A phenylalanine sits among the glutamates and aliphatic side chains of a helical patch on 2-iminobutanoate/2-iminopropanoate deaminase, the target of this 83-residue minibinder. All the structures and binding outcomes here are computational estimates, and none has been measured.

Target sequence: MKVFSRVTSNERLFMKKEAIYPDTGNKSSAPLSPGIKAGGFIFVSGQVPVDPKTGEIVEGGIEQQTLQTIENISEILEAAGSSLDKVVKCTVFLTDISEFSRMNEVYSSFFCNVPPARSTIEVSKLAIDIKVEIEAVALVD

Starting binder: MKEKYKKTIEREFLKALKKAKRRALKEKEATIAIRLVNKEIATKEGEKEMEKLAKKYGAEVENNLTKNGLITMLTLKKSQINQ

In silico complex, binder last:
């Protein structure tokens, strides 16, 4: 059979993008994908501390919110066939930088073996009334 | 639950409690995350063991049994530290 593509199989993999949805089944109408698989990476949209079972912001402080946010990242990565241990980059957005060490307490329980590259910054507001949002980039497998 | 797993849980709880005491003395309250991924520990029995230890040592715990293990949030207030 004649190959009509002008790219190799490896180049074809890097040129495609695939939307990744978590198993919870609730799809937003917002113009974003929870995850995008492309170029050997998975790009995870900023996750927020909303419990996917209830649709509510989790109760508690920065520690509880960080936990839920990382669990939400994990769900998207697993739906893409990846995992938290394959995360190579995180960006952490805090509304109060004085809570950095408390956020880091929970974060480090997940990211301790060759931790990802990371930026942590304070922002004036997040899109909803929360303390933390985290985006991530992971390897596909 | 086998005794070796209870010993593992207690060791990790006491490490977290020590850290919580240091932080609570400075900040009035501290919450420390304990994440245990061993399948024999990440169970309902593991949750009960964390609750037993919390009662014994005068701390509060919130357990979350997830795909990523048993995540226990240990909270200690300065007022709960033996004076």
């Amino acid at each position: 059979m004649k190959v009509f593509s002008r790219v190799t199989s490896n180049e074809r993999l890097f040129m495609k993008k695939e939307a990744i949805y978590p198993d919870t089944g609730n799809k937003s109408s917002a113009p974003l994908s929870p995850g995008i698989k492309a170029g050997g990476f998975i790009f995870v949209s900023g996750q927020v501390p909303v419990d996917p079972k209830t649709g509510e912001i989790v109760e508690g402080g920065i520690e509880q919110q960080t936990l839920q946010t990382i669990e939400n990242i994990s769900e998207i990565l697993e739906a893409a066939g990846s995992s938290l241990d394959k995360v190579v980059k995180c960006t952490v957005f805090l509304t109060d930088i004085s809570e950095f060490s408390r956020m880091n307490e929970v974060y480090s329980s997940f990211f301790c073996n060759v931790p990802p590259a990371r930026s942590t910054i304070e922002v004036s507001k997040l899109a909803i009334d929360i303390k933390v949002e985290i985006e991530a980039v992971a390897l596909v497998d | 639950m086998k005794e070796k797993y209870k010993k593992t849980i207690e060791r990790e709880f006491l490490k977290a409690l020590k850290k919580a005491k240091r932080r609570a003395l400075k900040e009035k309250e501290a919450t420390i995350a304990i994440r245990l991924v061993n399948k024999e520990i990440a169970t309902k029995e593991g949750e009960k063991e964390m609750e037993k230890l919390a009662k014994k040592y005068g701390a509060e715990v919130e357990n979350n049994l997830t795909k990523n293990g048993l995540i226990t949030m240990l909270t200690l207030k300065k007022s709960q530290i033996n004076q």

The binder lays its strands across target Leu67, Val106 and Phe110. Its first helix reaches target Glu105, while a loop meets target Glu71, Ser74 and Glu78. Each mutant is built on, and compared with, the best design so far, which I call the reference.

With Thr66Lys/Met73Tyr in place, the binder is predicted to bind far worse. In the reference, loop residue Thr66 hydrogen-bonds to target Glu71, and Met73, on the third strand, lies against target Glu63, Leu67 and Val106. The mutant cannot be placed reliably. A tyrosine may be too bulky here, but either mutation could be responsible, and neither is kept.

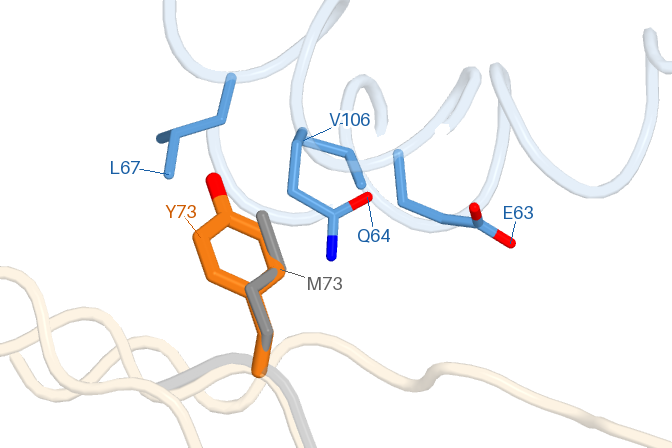
Met73Tyr laid onto the reference pose, with the old side chain gray, the new one orange, and target Glu63, Gln64, Leu67 and Val106 blue. Dashes in these pictures mark polar contacts in a single prediction; the discussion ignores those that don't recur across predictions.

Mutant Ala33Lys shows greatly diminished predicted binding. Binder Ala33, on the first strand, rests its methyl group on target Val106, and with lysine there is no convincing complex. I suspect the strand runs too close to the target to accommodate a long, charged side chain.

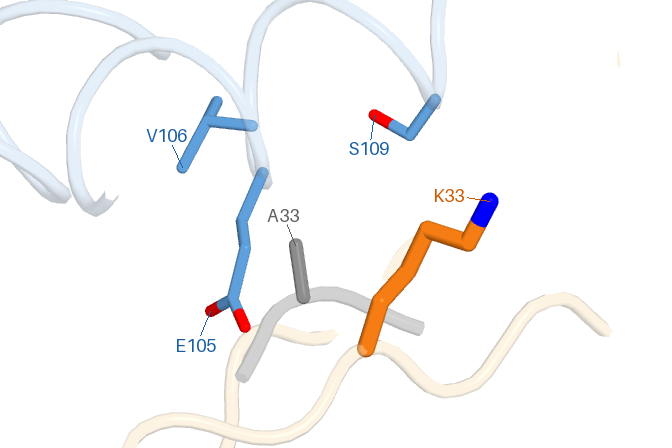
Ala33Lys beside target Glu105, Val106 and Ser109.

Met73Thr seems to hurt modelled binding badly. The methionine's packing against target Glu63, Leu67 and Val106 gives way to an uncertain pose. Threonine is short, polar and branched near the backbone, so it presumably cannot fill the same space.

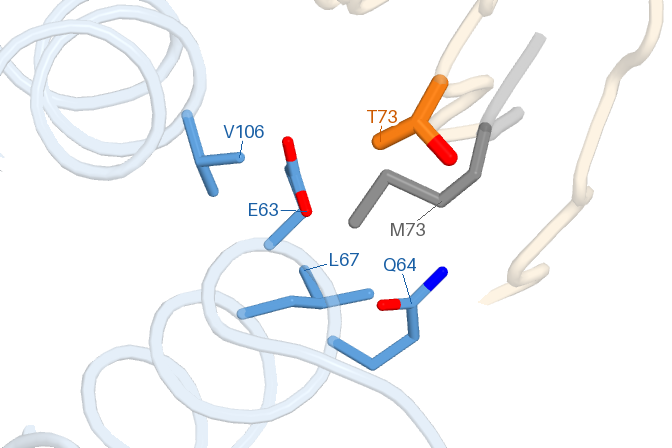
Met73Thr among target Glu63, Gln64, Leu67 and Val106.

Lys67Ile is expected to leave the binder holding the target far less tightly. This loop lysine forms a salt bridge with target Glu78, and the mutant has no dependable placement. Isoleucine removes the charge and puts a greasy group on a polar loop, either of which could be costly.

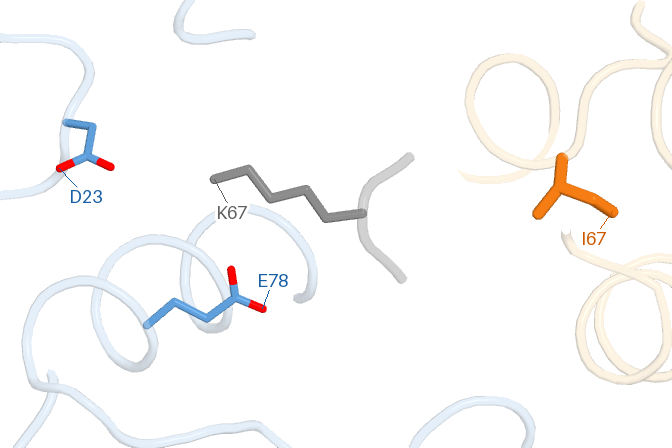
Lys67Ile laid onto the reference pose, with target Asp23 and Glu78.

With Lys19Thr in place, the binder is computed to bind worse. From the first helix, Lys19 leans on target Glu105 and pairs with its charge, whereas threonine makes no lasting contact. It probably lacks both the reach and the charge for the job. The starting design remains the reference.

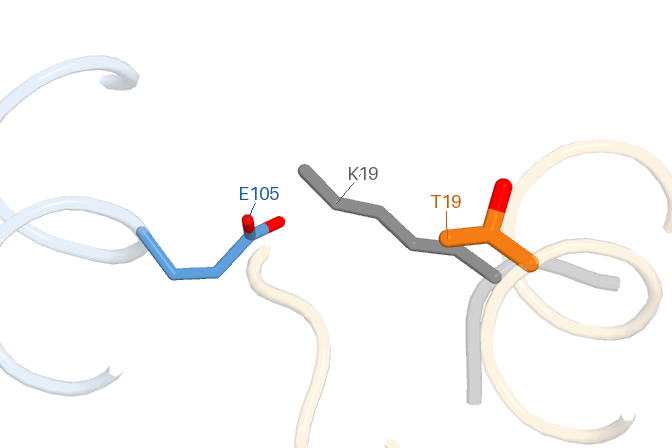
Lys19Thr opposite target Glu105.

Mutant Thr31Ile has enhanced predicted binding and becomes the reference. Both side chains pack against target Glu63 from the first strand, but isoleucine may cover the glutamate's aliphatic stem better. The salt bridge from binder Lys67 to target Glu78 disappears in this model, so losing that bridge may not be the whole explanation for Lys67Ile.

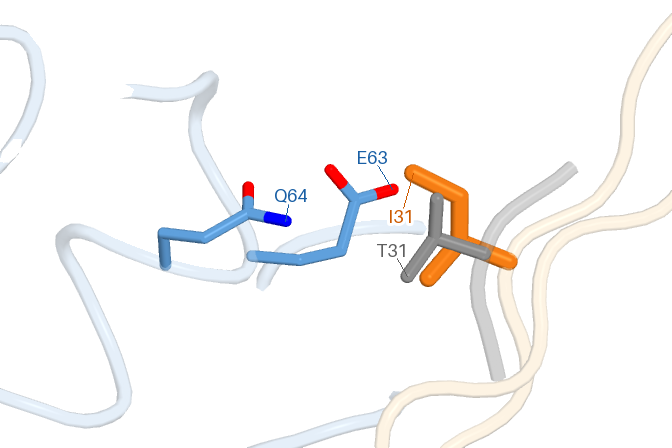
Thr31Ile next to target Glu63 and Gln64.

Asn64Phe seems not to matter for computed binding and is not carried forward. On the second strand, asparagine and phenylalanine both lie against target Leu67. An aromatic ring is a reasonable partner for leucine, but here it finds no additional partner and brings no evident gain.

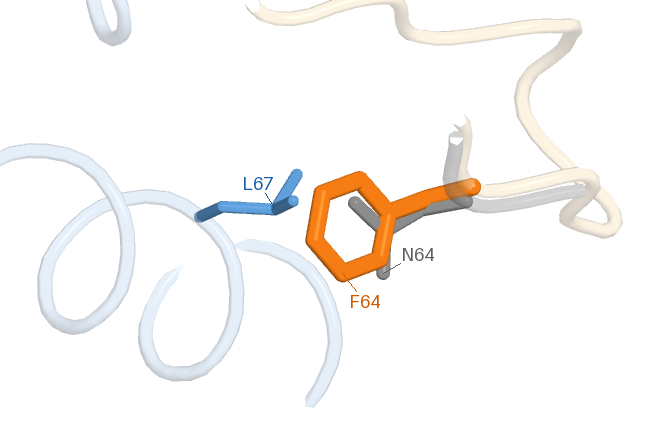
Asn64Phe alongside target Leu67.

Glu62Asp probably leaves the modelled complex about as tight, and the reference stays. Binder Glu62, also on the second strand, only grazes target Gln64, and the shorter aspartate has no persistent contact. In this background there appears to be little to lose.

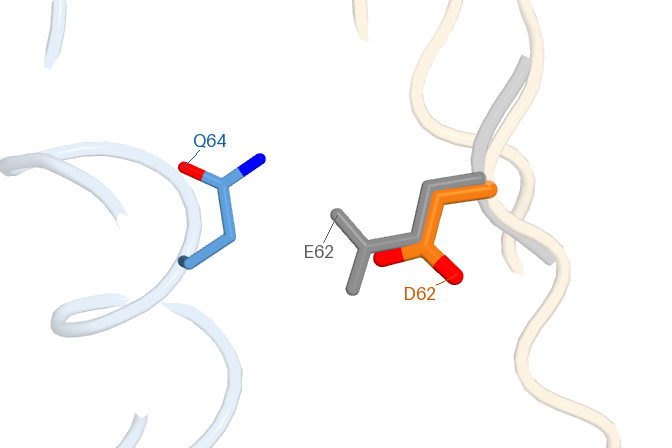
Glu62Asp near target Gln64.

With Thr66Ser/Ile71Val in place, the binder is predicted to bind better, and both mutations enter the reference. Binder Ser66 keeps the hydrogen bond to target Glu71 without threonine's packing, while binder Asn68 now settles against that glutamate. On the third strand, Val71 touches target Leu67 and Phe110, as isoleucine did. Smaller side chains may let the loop seat more closely, though I cannot credit either mutation alone.

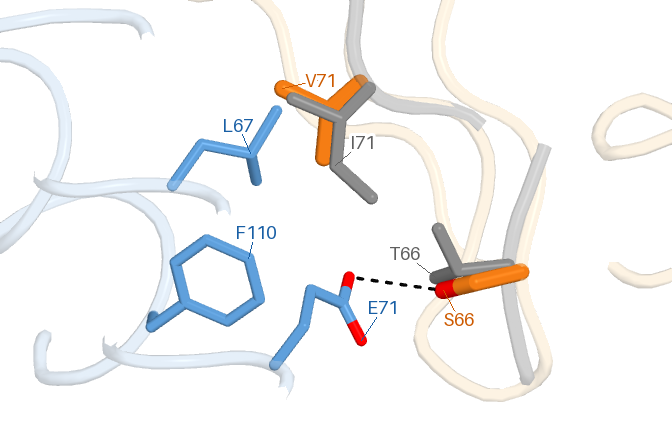
Thr66Ser/Ile71Val with target Leu67, Glu71 and Phe110.

In mutant Ser66Asn, predicted binding is diminished. Asparagine still hydrogen-bonds to target Glu71, but binder Asn68 no longer packs there, and binder Glu62 loses the hydrogen bond it makes to target Gln64 in the current reference. The larger residue may nudge the loop and adjoining strand out of position.

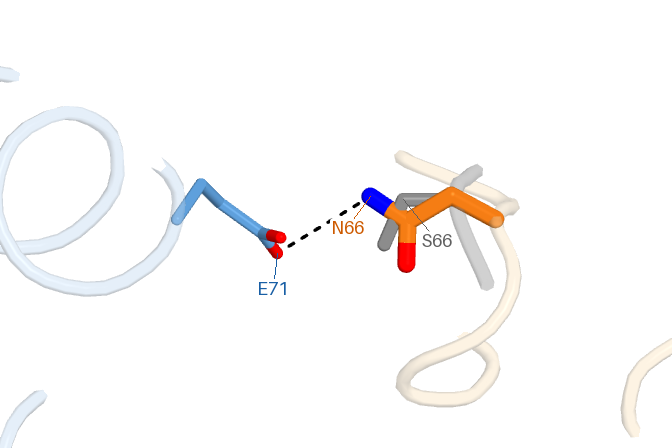
Ser66Asn beside target Glu71.

Ala33Lys, now made on the updated reference, seems to hurt computed binding severely again. Here the alanine packs against target Glu105 and Val106 and makes a backbone hydrogen bond to Glu105, while the lysine mutant finds no reliable pose. So close an approach suggests crowding that even a nearby acid cannot offset.

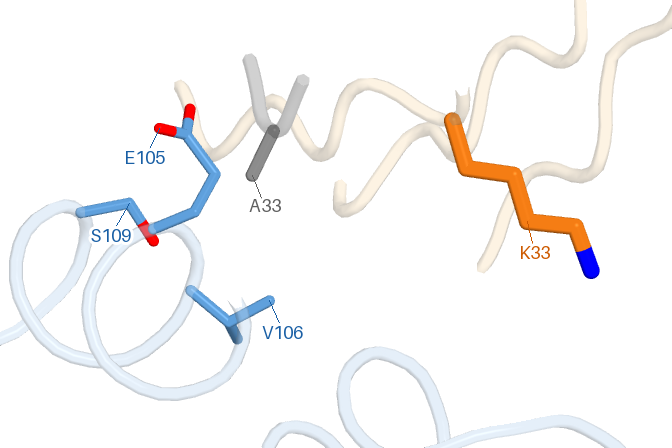
Ala33Lys laid onto the reference pose, with target Glu105, Val106 and Ser109.

Arg35Leu is expected to leave the binder far less tightly bound. From the first strand, Arg35 lies across target Ser109 and Phe110 and hydrogen-bonds to the backbone of Ser109. Leucine still touches both residues but cannot make that bond, which suggests that the arginine's polar tip supplies something packing alone does not replace.

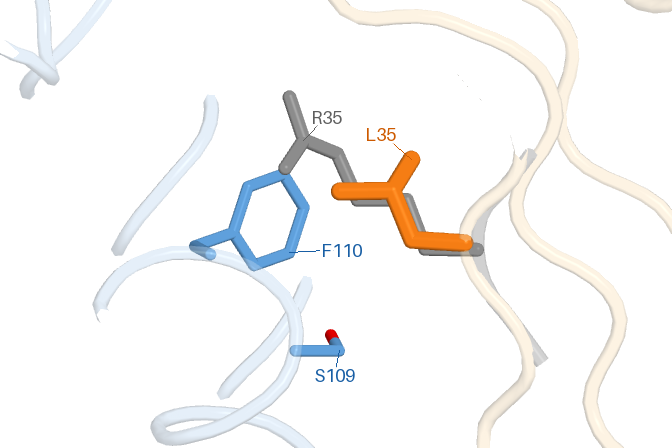
Arg35Leu against target Ser109 and Phe110.

With Glu62Leu in place, the modelled binder plausibly binds worse. The glutamate's hydrogen bond to target Gln64 is replaced by a glancing touch. This is compatible with the neutral Glu62Asp result, since aspartate kept the charge and was tried when the reference lacked that bond.

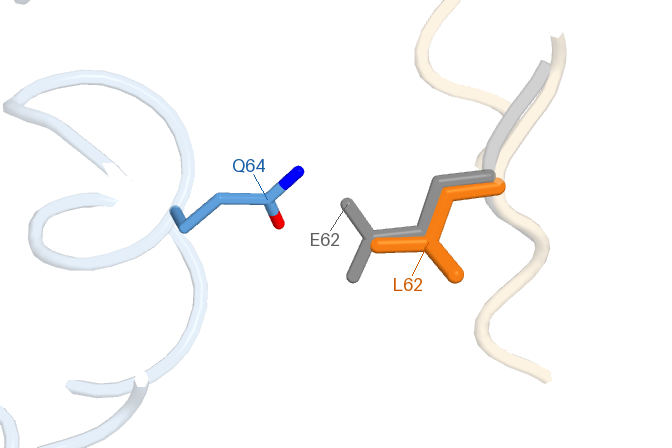
Glu62Leu next to target Gln64.

Mutant Met73Leu shows enhanced computed binding and becomes the reference. Leucine keeps the contact with target Glu63 and picks up Gln64, giving up Leu67 and Val106. That exchange does not obviously explain the gain; perhaps a less flexible hydrophobic side chain of similar size costs less to hold still.

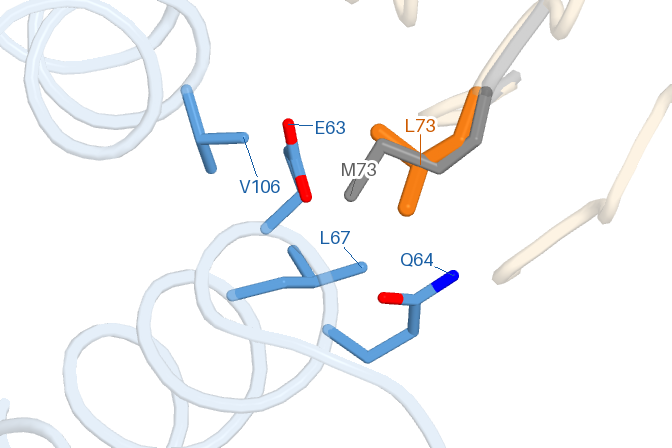
Met73Leu among target Glu63, Gln64, Leu67 and Val106.

Leu73Asp seems to do great harm to predicted binding. Where leucine rests on target Glu63 and Gln64, aspartate yields no trustworthy complex. A carboxylate here would probably be repelled by Glu63 and poorly solvated beside the target's hydrophobic patch.

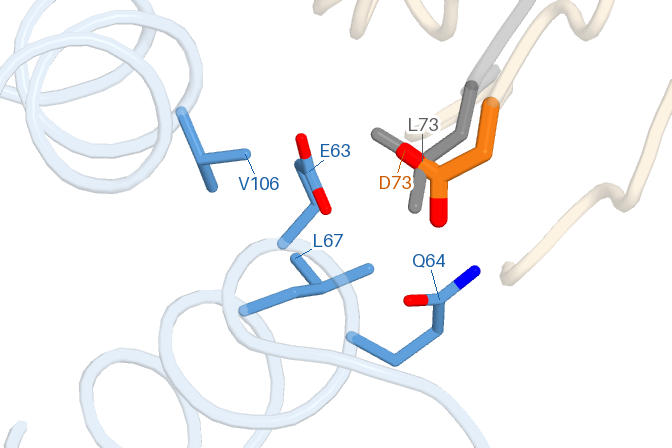
Leu73Asp laid onto the reference pose, with target Glu63, Gln64, Leu67 and Val106.

Ile31Thr/Val71Ile probably leaves predicted binding just about as tight, so the reference is unchanged. Both mutations restore starting residues and keep the same partners: target Glu63 for binder position 31, and target Leu67 and Phe110 for binder position 71. The earlier advantage of Ile31 may depend on its background, or the two reversions may offset each other.

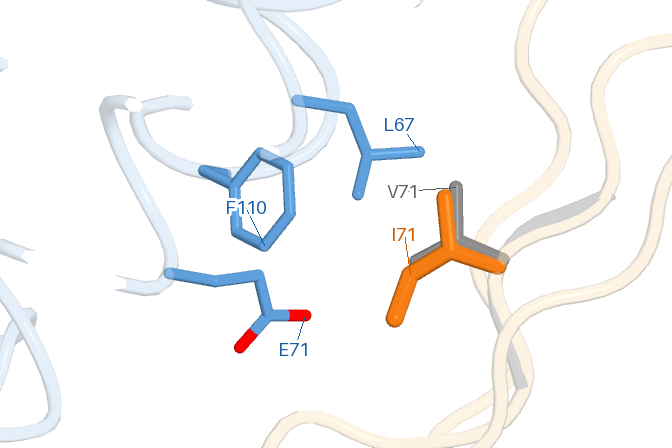
Val71Ile with target Leu67, Glu71 and Phe110.

The best design in the series carries Thr31Ile/Thr66Ser/Ile71Val/Met73Leu. It is predicted to bind far better than the start, and its interface is modelled with confidence.

Final binder: MKEKYKKTIEREFLKALKKAKRRALKEKEAIIAIRLVNKEIATKEGEKEMEKLAKKYGAEVENNLSKNGLVTLLTLKKSQINQ

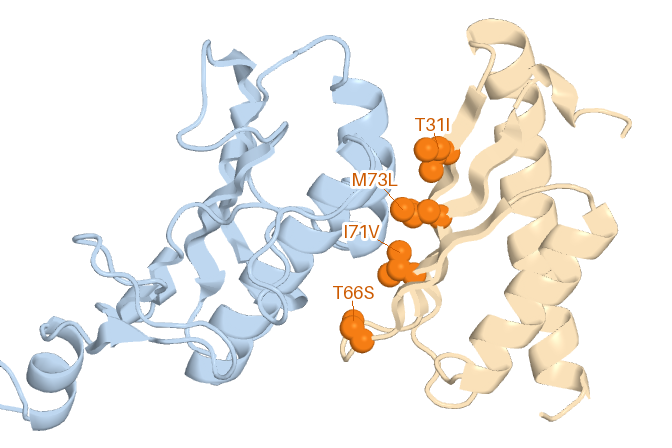
The whole final complex, with the target pale blue, the binder pale orange, and side chains that differ from the start as orange spheres.

For this target, the predictions favor a close-fitting sheet with well-placed polar contacts around it. On the binder's first strand, that means a small residue at 33 against target Val106, and arginine at 35 to cover target Phe110 and bond to the Ser109 backbone. Binder position 73 does best with a medium-sized hydrophobic side chain, leucine ahead of methionine. Isoleucine at 31 and valine at 71 suit their sites, although threonine and isoleucine together do about as well in the final background, and position 64 accepts asparagine or phenylalanine.

Around that core, the favored design sets binder Lys19 and Arg23 against target Glu105, binder Glu62 against target Gln64, and a compact Ser66 with Asn68 against target Glu71. Of these, Arg23 and Asn68 are supported by their contacts alone, as neither is varied. The predictions argue against lysine at 33, short polar or acidic residues at 73, asparagine at 66, threonine at 19, and aliphatic replacements for the binder's Arg35, Glu62 or Lys67.